The target was a putative phage repressor from Acidimicrobium ferrooxidans.

Target sequence: MGLVMLAVLVVGWMLRPRRVVVDGLSMRPALEPGDRLVVGPGRARVGRIVVVDLGGGRPLAVKRVAARVRGAVWVVGDDLAHSTDSRSLGWIARGRIHGVVWWRYGPSDRRGRVAPAPSSDSTAGLPTIPSTIT

Starting nanobody, numbered sequentially along the chain: QVQLVESGGGSAQPGGSLRLSCAVSGSIDNILEIGWFRQAPGKQRELVARIVKVIGTTNYADSVKGRFTISRDNGWNTVYLQSNSLKPEDSAVYYCNVVRPSEVLGKPIDYWGQGTQVTVSS

Folding the sequences together gives this model.
């Protein structure tokens, strides 16, 4: 996937924020394909969304940090049934994080901060494919 | 280490309700998932409901969808399973489960409580 899917303006260097376009389903419903994000430096705290190199020749991915230790993060996609992430790949070295999502600047009806909806009793837990942790 | 203590099990009539509780002690940092499994005699342990902590998403087995509700307190010190419209096939030992990442080989680690019996008479 590489740089083709990123609208990257290489003006100045590593500390400048970048614009990326979501191309995938693994972060639904928090992110939808076509969402336009500002990605920049920052701490990959639990709950933050990061752009990450999962290795193995995979394109850069957008995932949520679920846990962290010194030097590594455990990342998951919000759409658990449709995400390849740490549940199968294990810990991801911190050096593979390419940036932290700061906010979504488009489409206009989706502009704003990107936060997961907290689990609430009002949704009654929509069915997903049950999985075991392996 | 995480320790899990279930309570709230017992007997119910068909159509009745029980509320199971799981007291979670120890470090709740890096907990990935908390949930409930059950095991009936002669069957494999099966998922009933889970919460993925970081995103709050809940998942339910098809057999309990619409009847059971998983919830938790604000501090993740107690996780609940509200079990409504109980059926005899819901009879099983119910186990609280916590999943943490492993530091070795990347496999997650499961922690289990001792289990609490739920019996729904026919």
């Amino acid at each position: 996937m590489g740089l083709v899917m990123l609208a990257v303006l290489v003006v100045g260097w590593m500390l400048r924020p970048r614009r990326v376009v979501v191309d995938g389903l693994s972060m639904r419903p928090a992110l939808e394909p076509g969402d336009r994000l500002v990605v920049g430096p920052g701490r990959a705290r639990v709950g933050r969304i990061v752009v990450v190199d999962l290795g193995g020749g995979r394109p850069l991915a957008v995932k949520r940090v679920a846990a962290r230790v010194r030097g590594a993060v455990w990342v998951v996609g919000d759409d658990l049934a449709h995400s390849t992430d740490s549940r199968s790949l294990g810990w991801i070295a911190r050096g593979r994080i390419h940036g932290v999502v700061w906010w979504r600047y488009g489409p206009s009806d989706r502009r704003g901060r990107v936060a997961p909806a907290p689990s609430s009793d009002s949704t009654a837990g929509l069915p997903t494919i049950p999985s075991t942790i392996t | 280490q995480v320790q899990l203590v279930e309570s709230g099990g017992g007997s119910a009539q068909p159509g009745g309700s029980l509320r199971l509780s799981c007291a979670v002690s120890g470090s709740i940092d890096n907990i990935l998932e908390i949930g409930w499994f059950r095991q009936a005699p002669g069957k494999q342990r099966e998922l009933v409901a889970r919460i993925v902590k970081v995103i709050g998403t809940t998942n339910y087995a098809d057999s309990v969808k619409g009847r059971f509700t998983i919830s938790r307190d604000n501090g993740w010190n107690t996780v609940y399973l509200q079990s409504n419209s109980l059926k005899p096939e819901d009879s099983a030992v119910y186990y609280c489960n916590v999943v943490r990442p492993s530091e070795v080989l990347g496999k997650p680690i499961d922690y289990w409580g001792q289990g609490t019996q739920v019996t729904v008479s026919s």

All structures and outcomes described here were computed, and none was confirmed by experiment.

The first design carried I55H+N59L, both in CDR2. Binder I55 had rested against target R64 and D78, whereas N59 had no consistent partner. The pair made predicted binding much weaker, and the complex could not be modelled reliably. A flat, polar imidazole may have been a poor substitute for branched isoleucine, although the two mutations were not separated.

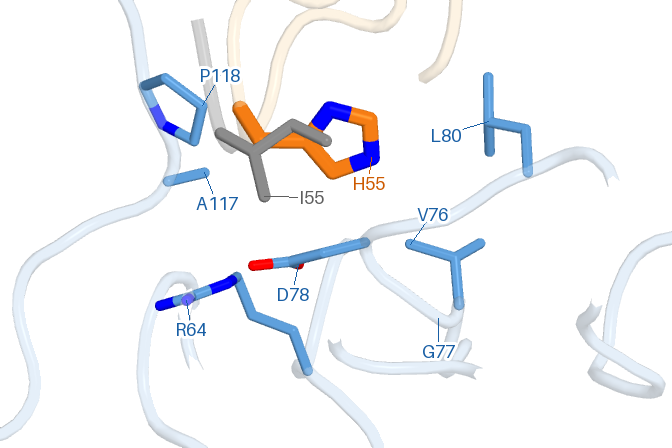
I55H near target R64, D78 and L80, with the old side chain in gray, the new one in orange and target residues in blue. These views use one predicted model apiece and draw its polar contacts as dashes; the text counts only contacts that most of the models share.

In CDR3, S102I replaced a serine whose backbone formed a hydrogen bond with target W91. This variant was predicted to bind the target far worse, and its placement was uncertain. Since isoleucine offers the same backbone groups, its bulk probably acted indirectly, perhaps by altering the loop conformation that presented them.

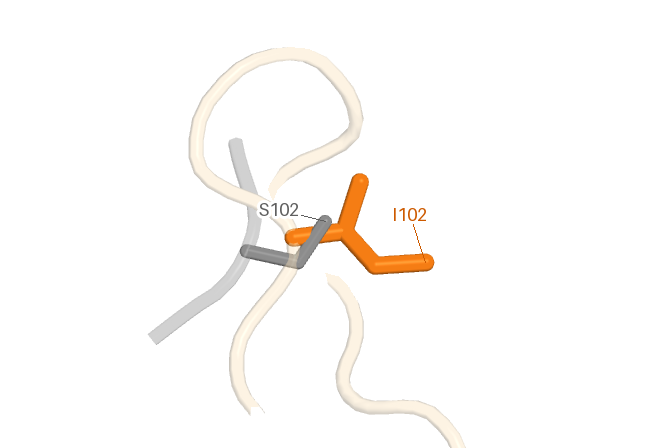
S102I, with no target residue close enough to be drawn.

I55S substituted a small hydroxyl side chain for the CDR2 isoleucine lying against target R64 and D78. Incorporating it was expected to reduce affinity. No dependable binding geometry emerged, but serine plausibly offered too little nonpolar surface to cover the carbon portions of those charged side chains.

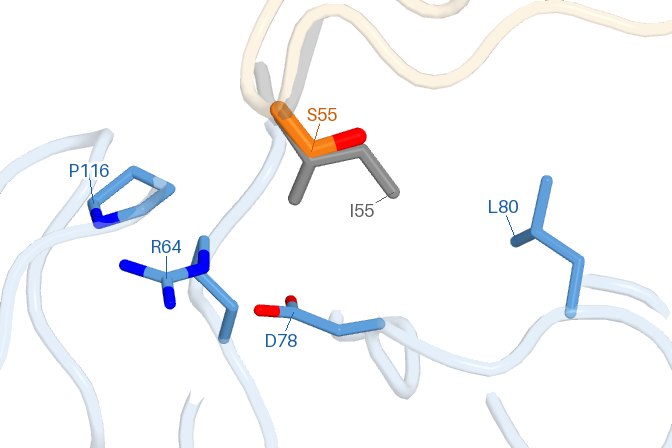
I55S superimposed on the running best's pose, near target R64, D78 and L80.

N30D+S102W altered two loops. In CDR1, N30 had contacted target A67 and hydrogen-bonded to the backbone of R68, while binder S102 supplied the bond to target W91. In the predictions, this variant performed far worse than the running best and found no well-defined orientation. Aspartate lacks asparagine's side-chain hydrogen-bond donor, and tryptophan is much larger than serine, so either mutation could have been responsible.

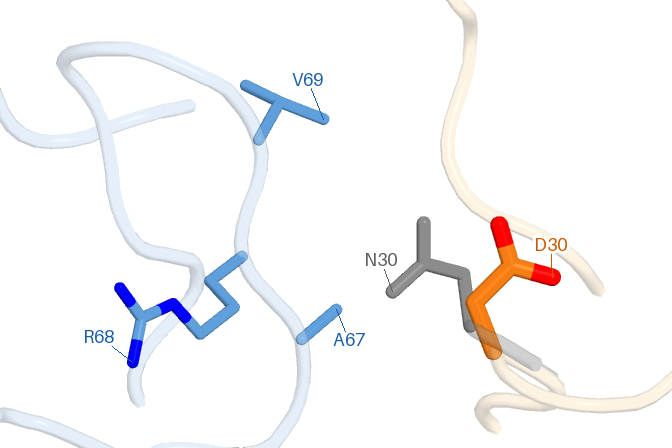
N30D overlaid on the running best's pose, beside target A67, R68 and V69.

V54L+G106A enlarged a CDR2 valine that sat against target R64 and A66, together with a CDR3 glycine that only grazed target W74, S86 and G90. With the running best as the baseline, the pair lowered modelled affinity. Its contacts could not be assigned with confidence. Leucine may have fitted less well than the shorter valine, or alanine may have restricted the loop.

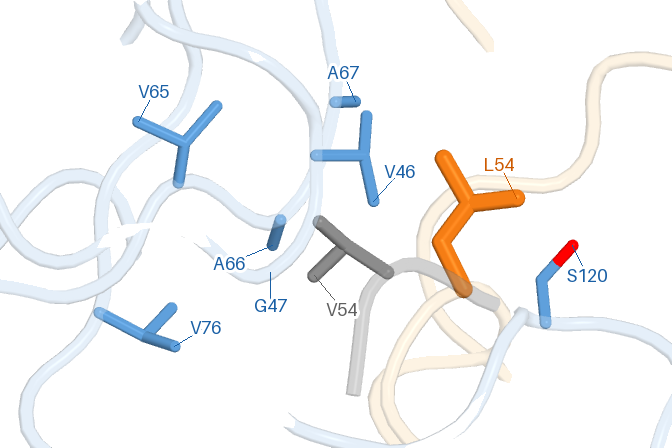
V54L among target V46, V65, A66 and A67.

L32W+N59R changed the CDR1 leucine that touched target A66 and W74, along with the unengaged N59 of CDR2. In the modelled complex, this variant bound much less favorably than the running best, without a clear position on the target. An indole might have crowded the space that leucine filled, though the added positive charge could also have contributed.

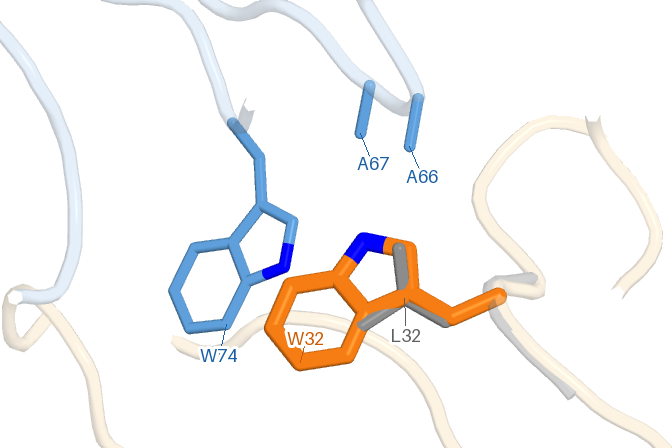
L32W placed on the running best's pose, near target A66, A67 and W74.

I55T put threonine in place of the binder isoleucine that contacted target R64 and D78. It left predicted binding about the same, and the starting design remained the running best. The nanobody shifted, its T55 only brushed target R64, D78 and A117, and its V52 lost contact with target L80. These thinner contacts did not explain the tolerance. Unlike serine, however, threonine shares isoleucine's branch at the beta carbon, which may have preserved a useful local shape.

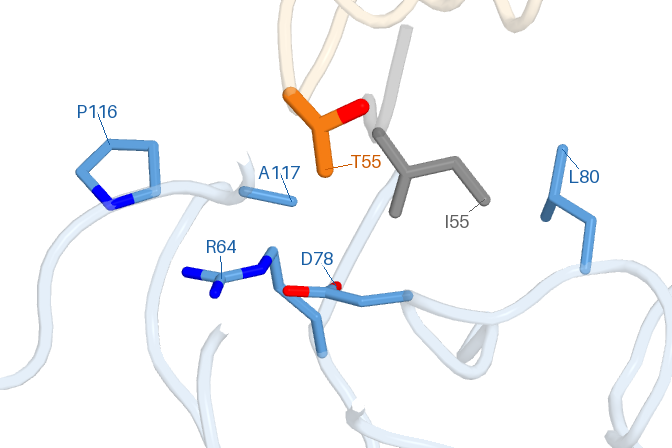
I55T beside target R64, D78, L80 and A117.

E33H+G106D replaced a CDR1 glutamate with no persistent target contact and the CDR3 glycine at the edge of target W74, S86 and G90. The variant was computed to bind far worse, and no trustworthy arrangement of the complex was obtained. Placing a carboxylate by that largely uncharged patch may have been costly, or E33 may have supported the nanobody's own loops.

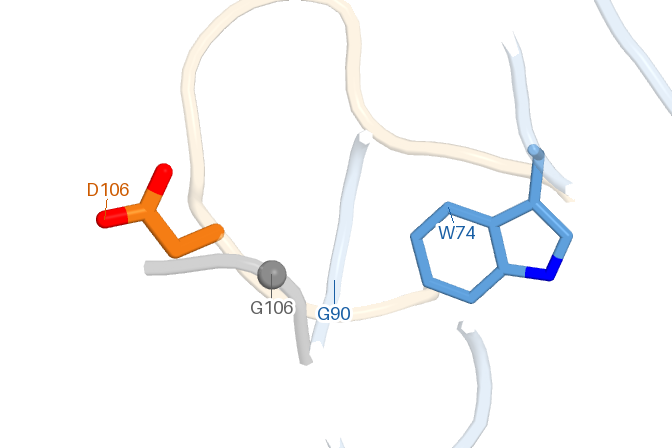
G106D superimposed on the running best's pose, near target W74 and G90.

N30S shortened the CDR1 residue that lay on target A67 and bonded to the R68 backbone. Incorporating it reduced predicted affinity and left the binding geometry unresolved. Serine can also form hydrogen bonds, but it probably lacked the reach of the asparagine amide.

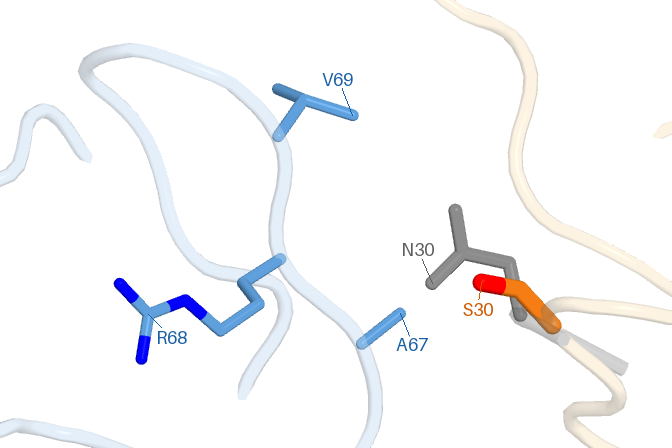
N30S overlaid on the running best's pose, beside target A67, R68 and V69.

I55M+G106Y exchanged the CDR2 isoleucine adjoining target R64 and D78, and the CDR3 glycine that skimmed target W74, S86 and G90. Against the target, this design was predicted to perform far worse than the running best, and it yielded no reliable contacts. Methionine is hydrophobic but unbranched, while tyrosine added a large ring where there had been no side chain. Either could have disturbed the fit.

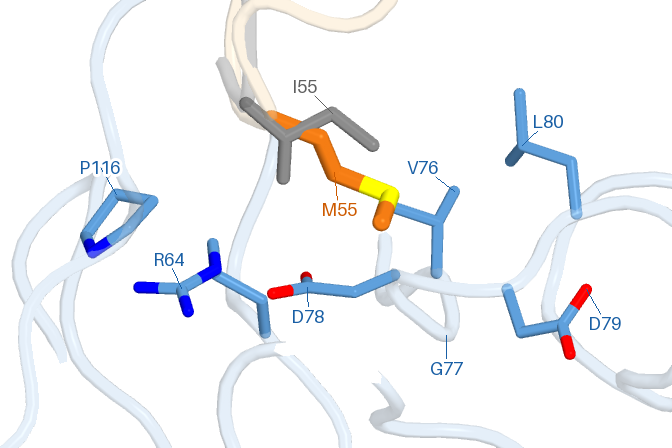
I55M placed on the running best's pose, near target R64, D78 and L80.

I55R+D110N placed arginine at the binder position facing target R64 and D78, and neutralized a CDR3 aspartate that had no regular target partner. Relative to the running best, the pair sharply lowered computed affinity, and the nanobody's placement was doubtful. Arginine could in principle pair with target D78, but its length or repulsion from R64 may have outweighed that benefit. The contribution of D110N was not isolated.

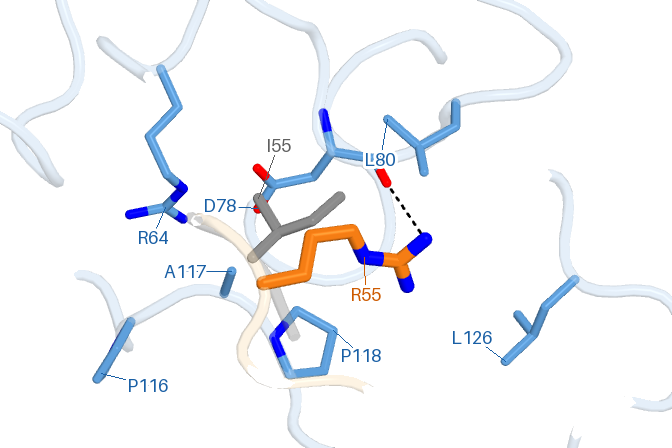
I55R near target R64, D78, L80 and P118.

T57S+N59M changed two CDR2 residues, neither of which had engaged the target consistently. In the modelled complex, the variant bound more favorably than the running best, and both mutations were carried forward. The nanobody moved, with its M59 lightly touching target P130 and S131 and its S57 still unengaged. Flexible, nonpolar methionine might have suited the proline surface, but such marginal contact hardly explained the gain, and neither mutation could be credited alone.

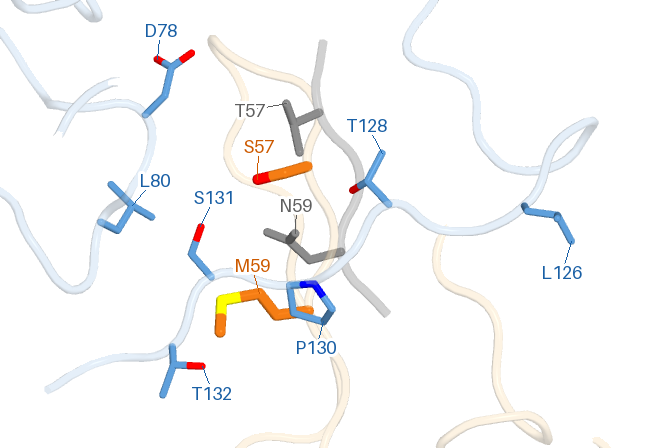
T57S+N59M with target L80, T128, P130 and S131.

On this background, G106N gave an amide side chain to the CDR3 position that had made only glancing contact with target W74, S86, R87 and G90. It made predicted binding much stronger and was retained in the running best. Binder N106 settled against target G90 and hydrogen-bonded to the backbone of W91, while a shift in orientation brought binder I55 onto target L80. The neutral amide probably secured CDR3 by adding an attachment beside that of S102. Alanine, aspartate and tyrosine lack this amide, although each had been tested with another mutation and on the earlier background.

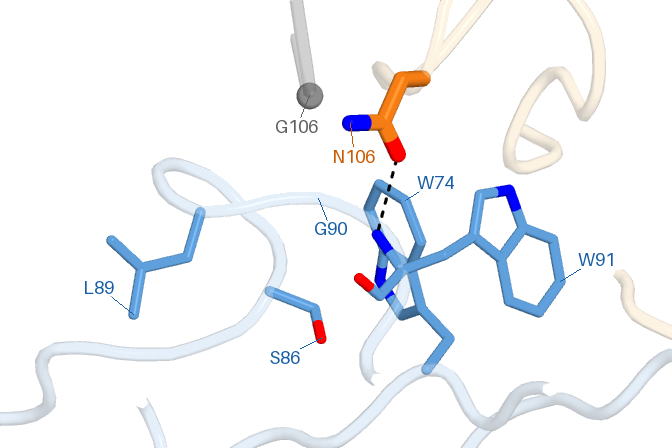
G106N near target W74, S86, G90 and W91.

N30W+S102R enlarged both the CDR1 asparagine that engaged target A67 and R68 and the CDR3 serine bonded to target W91. The variant performed far worse than the running best in the predictions. In the shifted complex, binder R102 kept the backbone bond to target W91, whereas binder W30 leaned on target V69 in place of its former partners. Loss of the R68 hydrogen bond was a plausible cause, consistent with N30S, but a penalty from arginine could not be excluded.

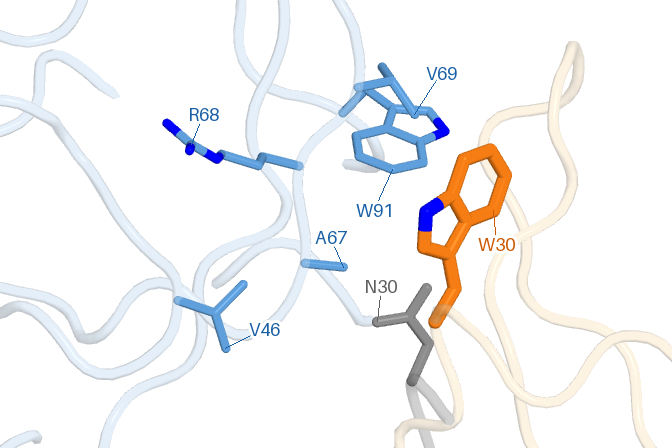
N30W beside target A67, R68 and V69.

I55A trimmed the CDR2 isoleucine, by then resting on target D78 and L80, to a methyl group. With the running best as the baseline, it greatly lowered predicted affinity. Binder A55 merely grazed target R64, D78 and P118, and the nanobody repositioned so that its V54 met target V46 and its M59 met target L80. These new contacts apparently did not compensate for the branched side chain.

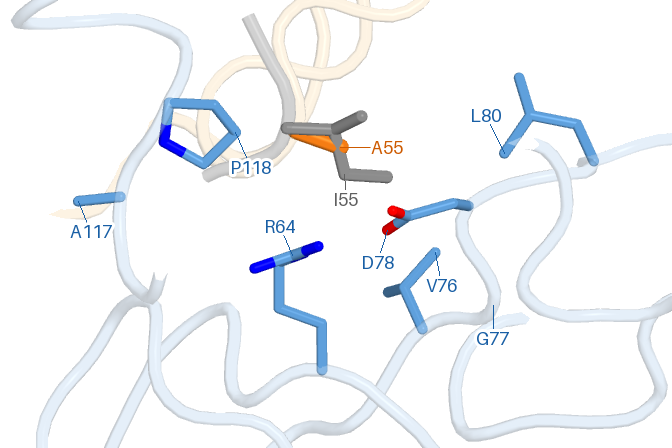
I55A near target R64, D78, L80 and P118.

The best design overall carried T57S+N59M+G106N. It was predicted to bind far better than the starting nanobody, with moderate confidence in the modelled interface.

Final sequence: QVQLVESGGGSAQPGGSLRLSCAVSGSIDNILEIGWFRQAPGKQRELVARIVKVIGSTMYADSVKGRFTISRDNGWNTVYLQSNSLKPEDSAVYYCNVVRPSEVLNKPIDYWGQGTQVTVSS

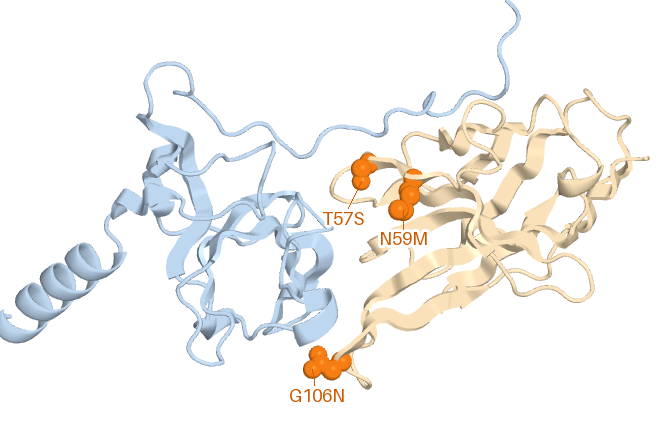
The whole final complex, with the target in pale blue, the binder in pale orange and the side chains of T57S+N59M+G106N as orange spheres.

Taken together, the predictions favored a binder that combined hydrogen bonds to the target backbone with compact nonpolar packing. Asparagine suited binder positions 30 and 106, where it reached the backbones of target R68 and W91, respectively. Serine was preferred at binder position 102, whose backbone also bonded to W91. Binder L32, P101 and P108 covered target W74, while V52, V54 and I55 in CDR2 spanned the target surface formed by R64, A66, D78 and L80. Despite the charged target residues nearby, position 55 appeared to need a beta-branched side chain, and threonine was the only replacement tolerated. Serine at 57 and methionine at 59 were favored as a pair. Binder R19, T58 and E103 also met target P127, D121 and V69, respectively, although these positions, like V52 and the two CDR3 prolines, were never varied.

The predictions disfavored shortening binder N30 to serine, reducing I55 to serine or alanine, and replacing S102 with isoleucine. They also weighed against larger or charged replacements at binder positions 30, 32, 54, 55 and 102, and against alanine, aspartate or tyrosine at 106, though less conclusively, because those mutations were examined only in pairs.